A binding site made mostly of helices poses a problem of both shape and chemistry: a partner must cover the nonpolar side chains without stranding the charged and polar groups among them. Here the site lay on the bacterial addiction module toxin RelE, and the binder was a nanobody (VHH).

Target sequence: MKVIVRAKAKDDIDDLFAWIAKDNSTVAIKMVVNVHAHINRLETDGLAHMGHAGTVAGTLELVVYPYIIVYKVYERREIVIISVVHGARNR

Starting nanobody: QVQLQESGGGLVQAGGSLRLSCAASAAILRFYAMGWYRQAPGKERAAAAAALINDTTIAADSVKGRFTISRDNAKNTVYLQMNSLKPEDTAVYYCAAIDASTVDDAYWGQGTQVTVSS

Residues are numbered sequentially along each chain, without an antibody numbering scheme. Every verdict on binding was a prediction drawn from a computed structure of the interface, with nothing measured.

## Variant 1: A33M, L52F, I58V

The first variant combined A33M in the binder's CDR1 loop with L52F and I58V in CDR2. The starting design had no reliable placement on RelE, so the old residues had no assignable contacts.

The combination was predicted to be deleterious. It too lacked a dependable pose, leaving no contacts to explain the result, and the start remained the running best.

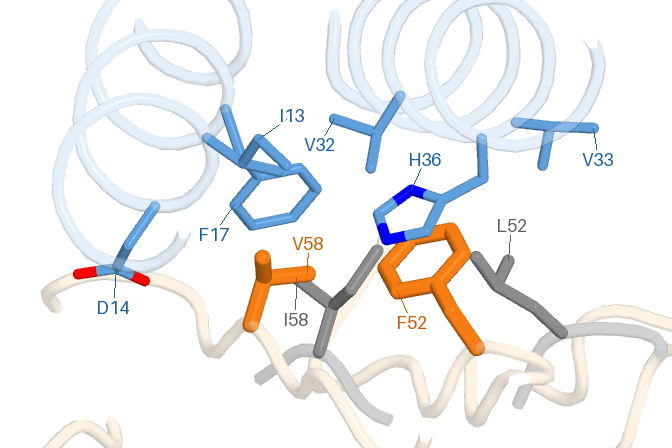
Edits L52F and I58V, with old side chains in gray, new ones in orange, and target residues including F17, V32 and H36 in blue. In every panel, a dashed line is a polar contact in that particular model; the text goes by what most predictions agree on, which may be fewer bonds.

## Variant 2: N54Y

N54Y replaced a small CDR2 amide, whose contacts were unknown, with a phenolic ring.

This edit was predicted to be beneficial and was carried forward. The nanobody now took a defined position, with Y54 against target N40. The broad ring probably offered a packing surface that asparagine lacked.

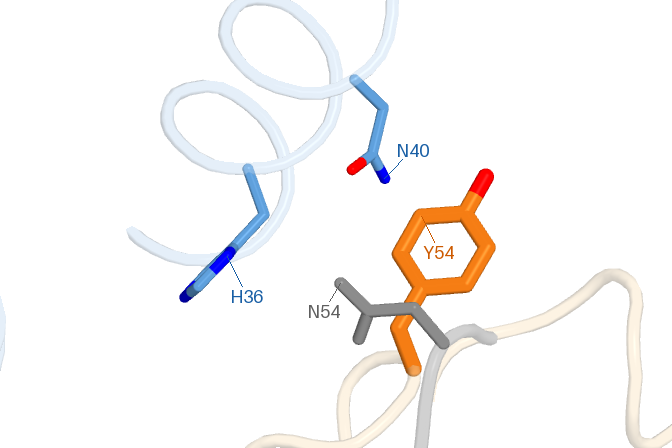
N54Y with target H36 and N40.

## Variant 3: Y54L

Y54L exchanged the tyrosine lying against target N40 for a branched aliphatic residue.

The exchange was predicted to be strongly deleterious, and the defined pose was lost. Hydrophobicity alone apparently could not stand in for tyrosine's flat ring and hydroxyl.

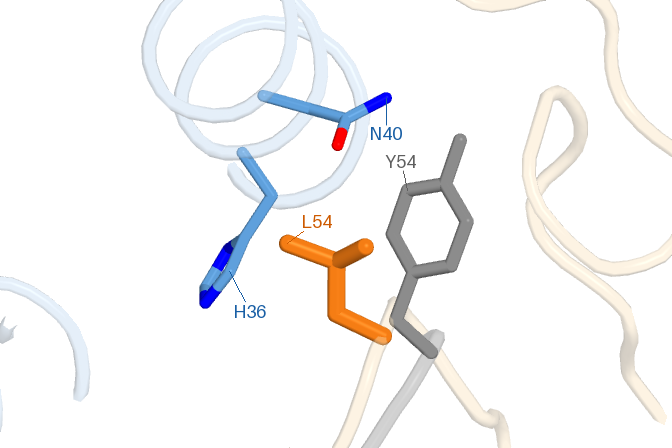
Y54L beside target H36 and N40.

## Variant 4: Y54R

Y54R put a long, positively charged side chain in place of the same contact with target N40.

Arginine was predicted to be deleterious, and no reliable pose emerged. Although its tip is planar and donates hydrogen bonds, its flexible stem may have been a poor substitute for a rigid ring.

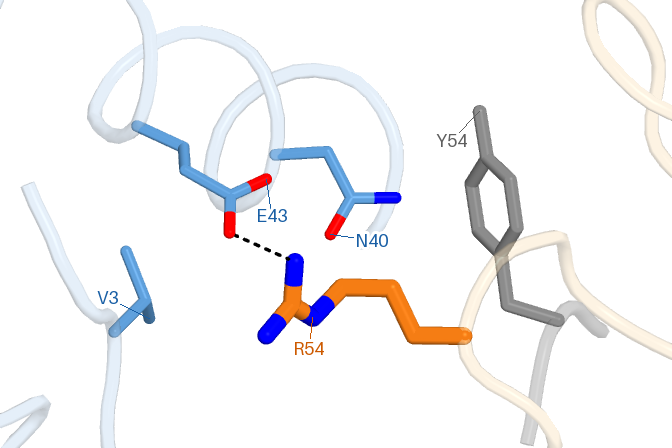
Y54R with target V3, N40 and E43.

## Variant 5: A59W, D104R, D105F

A59W in CDR2 accompanied D104R and D105F in CDR3. Binder A59 had only grazed target F17, binder D104 had brushed target K30, and binder D105 had no consistent partner.

Together the edits were predicted to be strongly deleterious. The nanobody lost its placement, perhaps through added bulk or the loss of negative charge near target K30, but no single edit could be blamed.

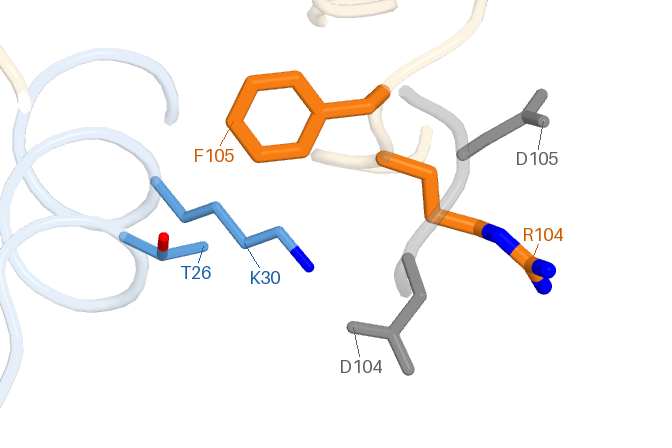
D104R and D105F with target T26 and K30.

## Variant 6: Y54I

Y54I substituted a β-branched side chain for the ring that met target N40.

It was predicted to be deleterious and left the pose uncertain. Like leucine and arginine, isoleucine presumably failed to reproduce tyrosine's shape. The running best still carried N54Y alone.

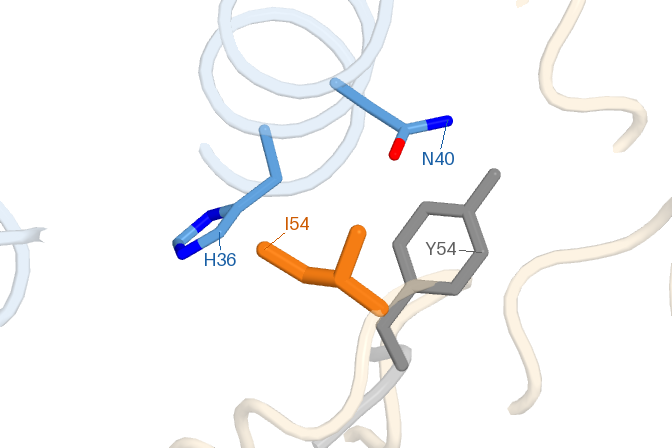
Y54I near target H36 and N40.

## Variant 7: I53L

I53L moved a methyl branch one carbon outward in a CDR2 residue that touched target V32, V33 and H36.

This small edit was predicted to be strongly beneficial and joined the running best. The pose shifted, placing L53 against target H36 and N40. Binder Y32 gained target V33 and A37, and framework A47 reached target F17, while binder Y37 left target T26 and binder A48 left target S25 and I29. The advantage probably came from reseating the whole interface.

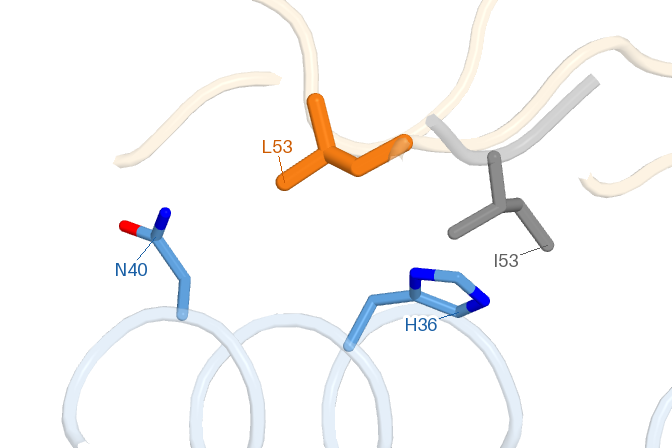
I53L with target H36 and N40, the old binder laid onto the new pose.

## Variant 8: Y32E

Y32E introduced a carboxylate in CDR1, where tyrosine had covered target V33 and A37.

The variant was predicted to be strongly deleterious. E32 kept target V33 and formed a salt bridge with target K30, but the pose moved. Binder Y37 and I98 gained packing around target I29, whereas binder A47 lost target F17 and I29, and binder L52 lost target H36. The new ion pair apparently did not repay those losses.

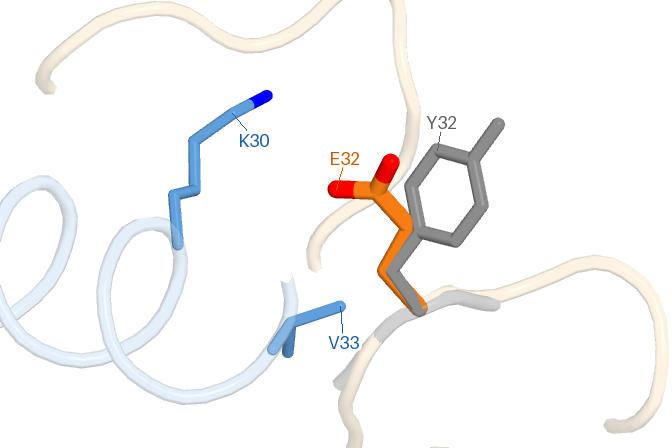
Y32E with target K30 and V33, the old binder superimposed on the new pose.

## Variant 9: Y54L

Y54L was now made alongside L53. In this running best, Y54 lay against target V3, V5, H36, I39, N40 and E43, and hydrogen-bonded to the last two.

Leucine was again predicted to be strongly deleterious, with no trustworthy pose. Tyrosine likely suited this mixed patch by combining a nonpolar face with a polar tip.

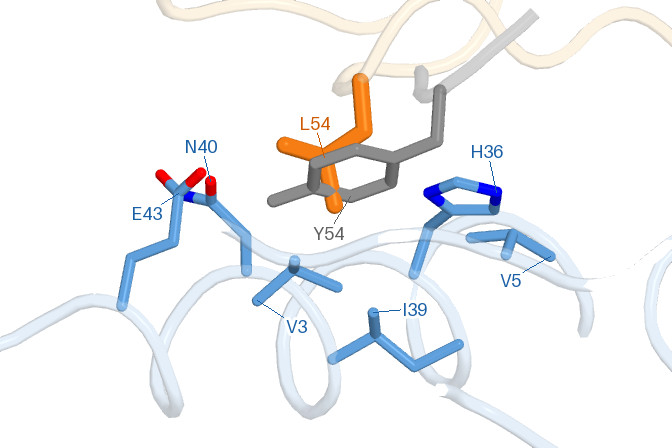
Y54L among target V3, V5, H36, I39, N40 and E43.

## Variant 10: A33V, L52P, A59E

This variant combined A33V, L52P and A59E. Binder A33 had lightly touched target V33, binder L52 had rested on target V32 and H36, and the backbone of binder A59 had hydrogen-bonded to target D14.

The set was predicted to be strongly deleterious, and its placement was unresolved. Proline may have distorted CDR2, or glutamate may have repelled target D14; the effects were not separated.

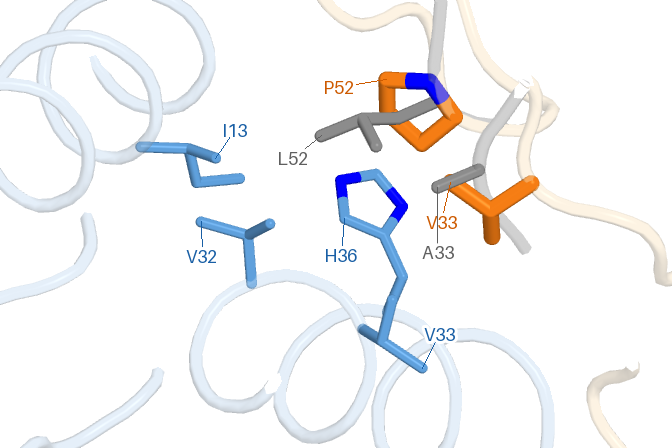
L52P and A33V with target I13, V32, V33 and H36, the variant laid onto the earlier pose.

## Variant 11: Y54D, D55P, T57F

Y54D, D55P and T57F all fell in CDR2. Y54 had filled the patch around target H36 and N40, binder D55 had made a salt bridge and a backbone hydrogen bond with target K10, and binder T57 had skimmed target D14.

These edits were predicted to be strongly deleterious and gave no settled pose. Removing the ring, breaking the ion pair and constraining the backbone were all plausible causes.

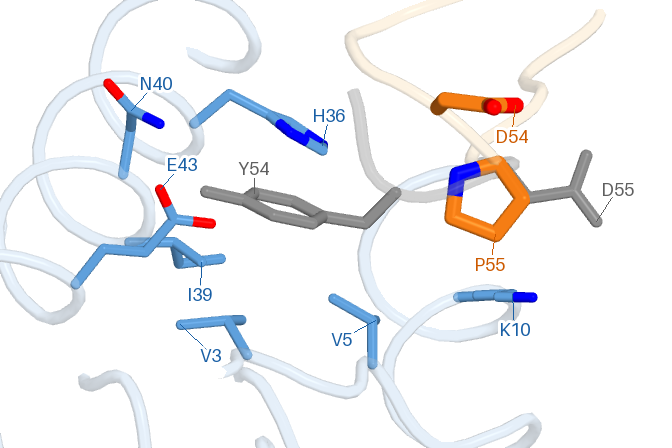
Y54D and D55P with target residues including K10, H36 and E43, the variant overlaid on the earlier pose.

## Variant 12: Y32N, D55L, A59G

Y32N shortened the residue covering target V33 and A37, D55L removed the charge paired with target K10, and A59G loosened the backbone bonded to target D14.

In combination they were predicted to be strongly deleterious. The complex could not be modelled reliably, possibly because several separate attachments weakened at once.

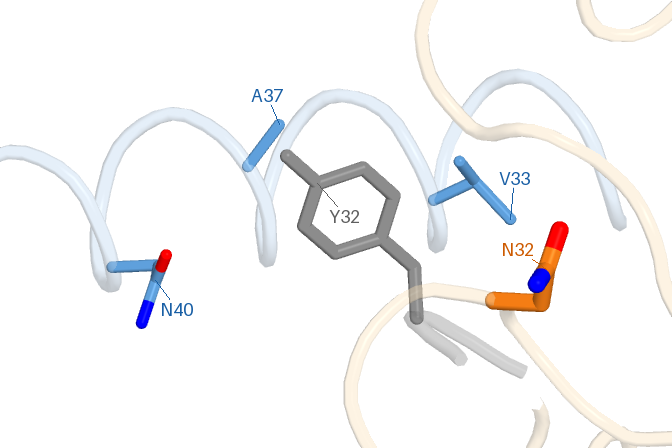
Y32N with target V33, A37 and N40, the variant placed on the earlier pose.

## Variant 13: D55Q

D55Q replaced the aspartate paired with target K10 by a longer, uncharged amide.

Even alone, this edit was predicted to be strongly deleterious, and the pose became uncertain. Glutamine can form hydrogen bonds but no salt bridge, so aspartate's charge, or its influence on the loop's shape, probably mattered.

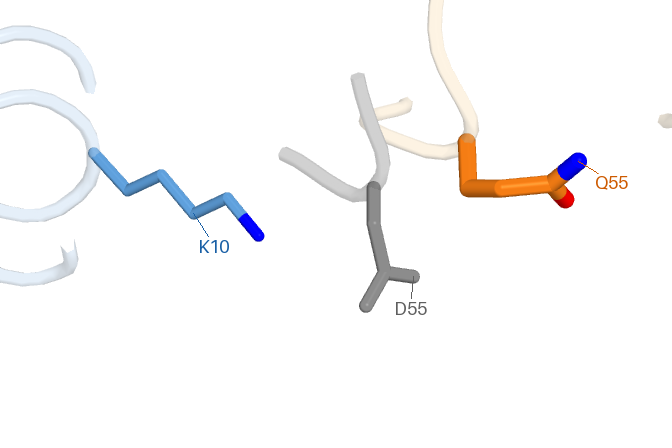
D55Q beside target K10.

## Variant 14: I98L

I98L changed the branching of a CDR3 residue that leaned on target V33.

The swap was predicted to be strongly deleterious, although the same exchange had been favored at binder position 53. No dependable pose remained to explain why. The running best was still variant 7.

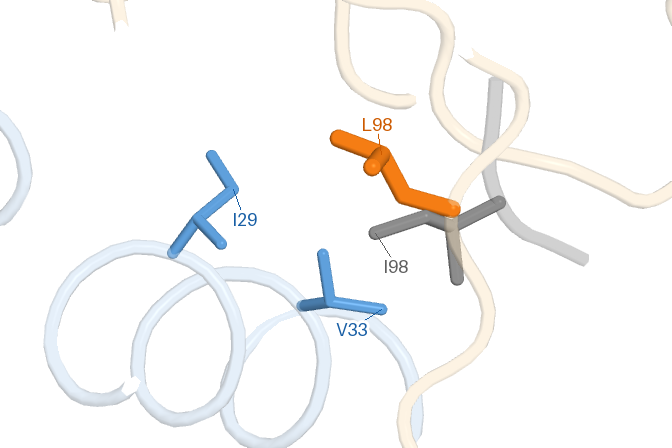
I98L with target I29 and V33.

## Variant 15: Y32E, T56I, I58V

Y32E returned with T56I and I58V in CDR2. Binder Y32 had touched target V33 and A37; binder T56, target K10, I13 and H36; and binder I58, target I13, D14 and F17.

The trio was predicted to be beneficial and became the running best. E32 retained target V33, I56 met target V5 and I13, and V58 added target V32 to that position's partners. Binder Y54 gained a backbone hydrogen bond to target K10, binder I98 moved from target V33 to I29, and binder L53 lost target N40.

A closer nonpolar fit in CDR2 was a plausible reason, though no edit could be credited individually. Since Y32E alone had fared badly, its companions apparently offset or altered its effect.

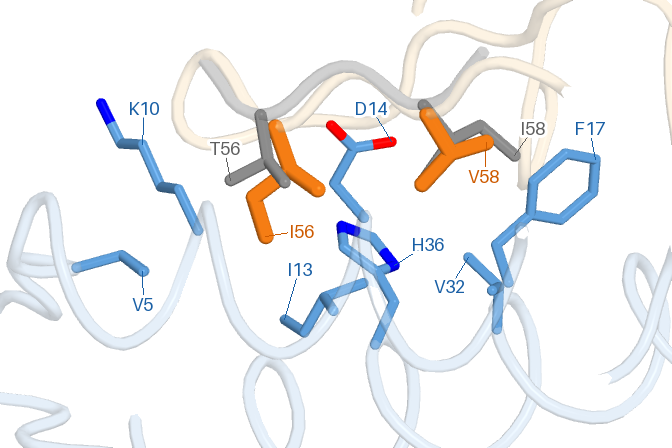
T56I and I58V with target residues including V5, I13, F17 and V32.

## Variant 16: V58P

V58P placed a cyclic residue where valine contacted target I13, D14, F17 and V32.

Proline was predicted to be strongly deleterious. It kept only a glancing contact with target D14, probably because its restricted backbone could not present a side chain to the nonpolar patch.

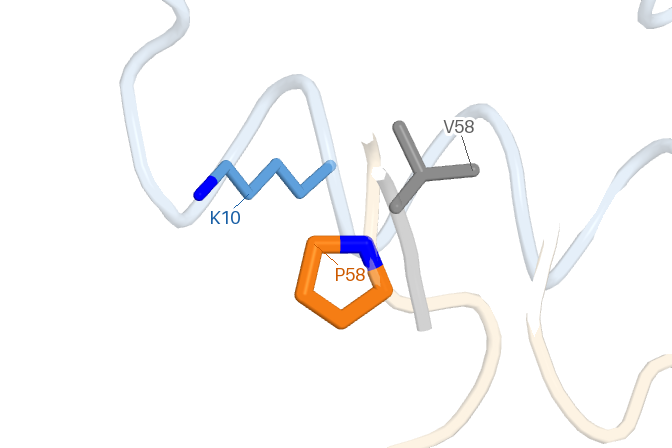
V58P with target K10, the old binder laid onto the new pose.

## Variant 17: I56M

I56M substituted a longer, unbranched chain for the isoleucine against target V5 and I13.

Methionine was predicted to be deleterious. Yet it kept both partners and added target K10 and H36, while binder E32 reached target A37. The contacts did not explain the result, although ordering a flexible side chain may have carried a cost.

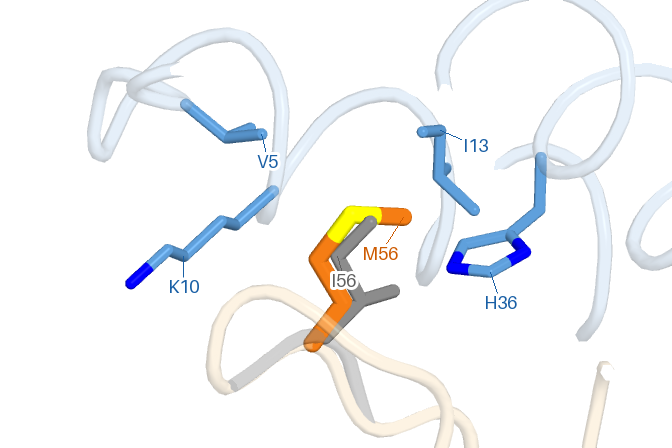
I56M with target V5, K10, I13 and H36.

## Variant 18: L53Q

L53Q introduced an amide where leucine lay against target H36 and made a backbone hydrogen bond to it.

The edit was predicted to be neutral and was not retained. Q53 still touched target H36, though without the hydrogen bond, suggesting that this position did not require a purely nonpolar side chain.

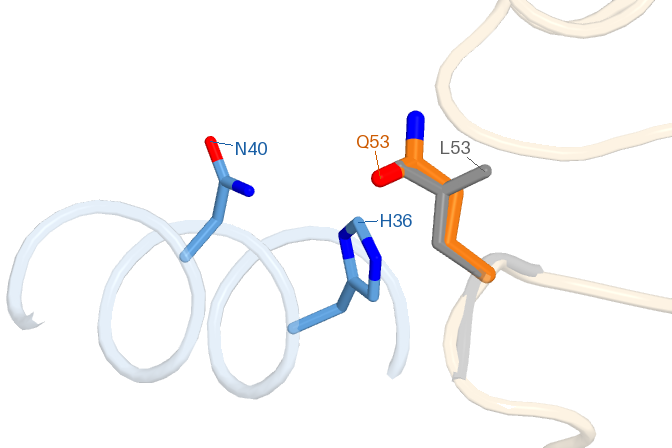
L53Q with target H36 and N40.

## Variant 19: L52T

L52T put a smaller, polar residue in place of the leucine spanning target V32, V33 and H36.

Threonine was predicted to be strongly deleterious. It reached only target H36, so lost cover over the two valines was the likely cause.

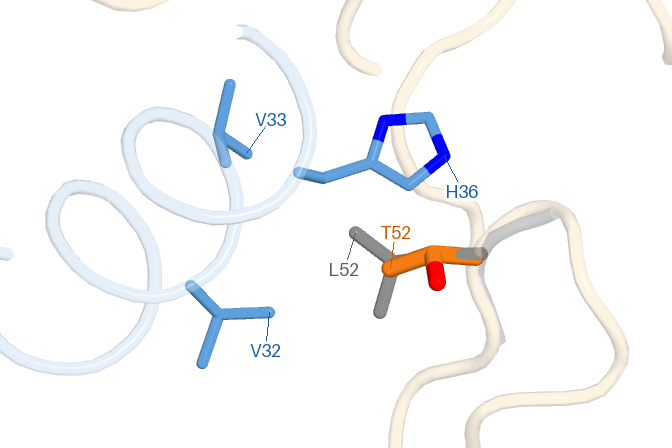
L52T with target V32, V33 and H36.

## The resulting design

Variant 15 was the best overall, carrying Y32E, I53L, N54Y, T56I and I58V. Relative to the start, these edits together were predicted to be strongly beneficial, and the interface was modelled with confidence.

Final nanobody: QVQLQESGGGLVQAGGSLRLSCAASAAILRFEAMGWYRQAPGKERAAAAAALLYDITVAADSVKGRFTISRDNAKNTVYLQMNSLKPEDTAVYYCAAIDASTVDDAYWGQGTQVTVSS

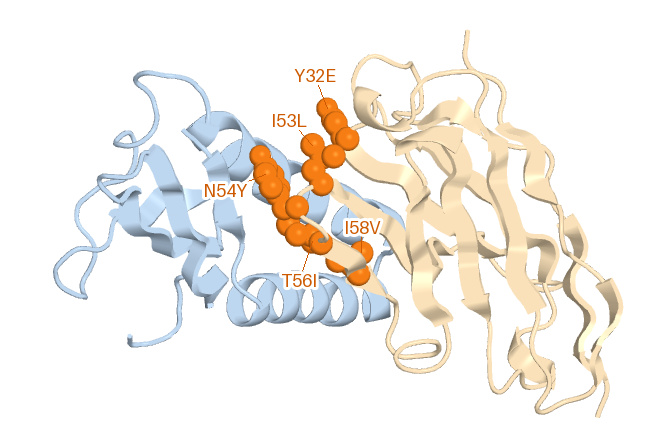
The final complex, with the target in pale blue, the binder in pale orange and side chains that differ from the start as orange spheres.

The predictions favored an interface carried by CDR2. Binder position 54 called for tyrosine, packed between target V3, V5, H36 and I39 and hydrogen-bonded to target N40 and E43. Aliphatic side chains suited its neighbors: binder L52 on target V32 and V33, binder I56 on target V5 and I13, and binder V58 on target I13, F17 and V32. Position 53 preferred leucine to isoleucine and tolerated glutamine.

Around this center, binder A47 and I98 covered target I29, binder E32 touched target V33, and the backbone of binder A59 bonded to target D14. Salt bridges joined binder K64 to target D14 and binder D105 to target K30. Aspartate was also favored at binder position 55, although its earlier pairing with target K10 was not among the final contacts.

The predictions disfavored replacing binder Y54, shortening L52 to threonine, putting methionine at 56 or leucine at 98, and introducing proline into CDR2. They favored a binder that preserved this packing as a whole over one that merely gained a salt bridge or touched more of the target.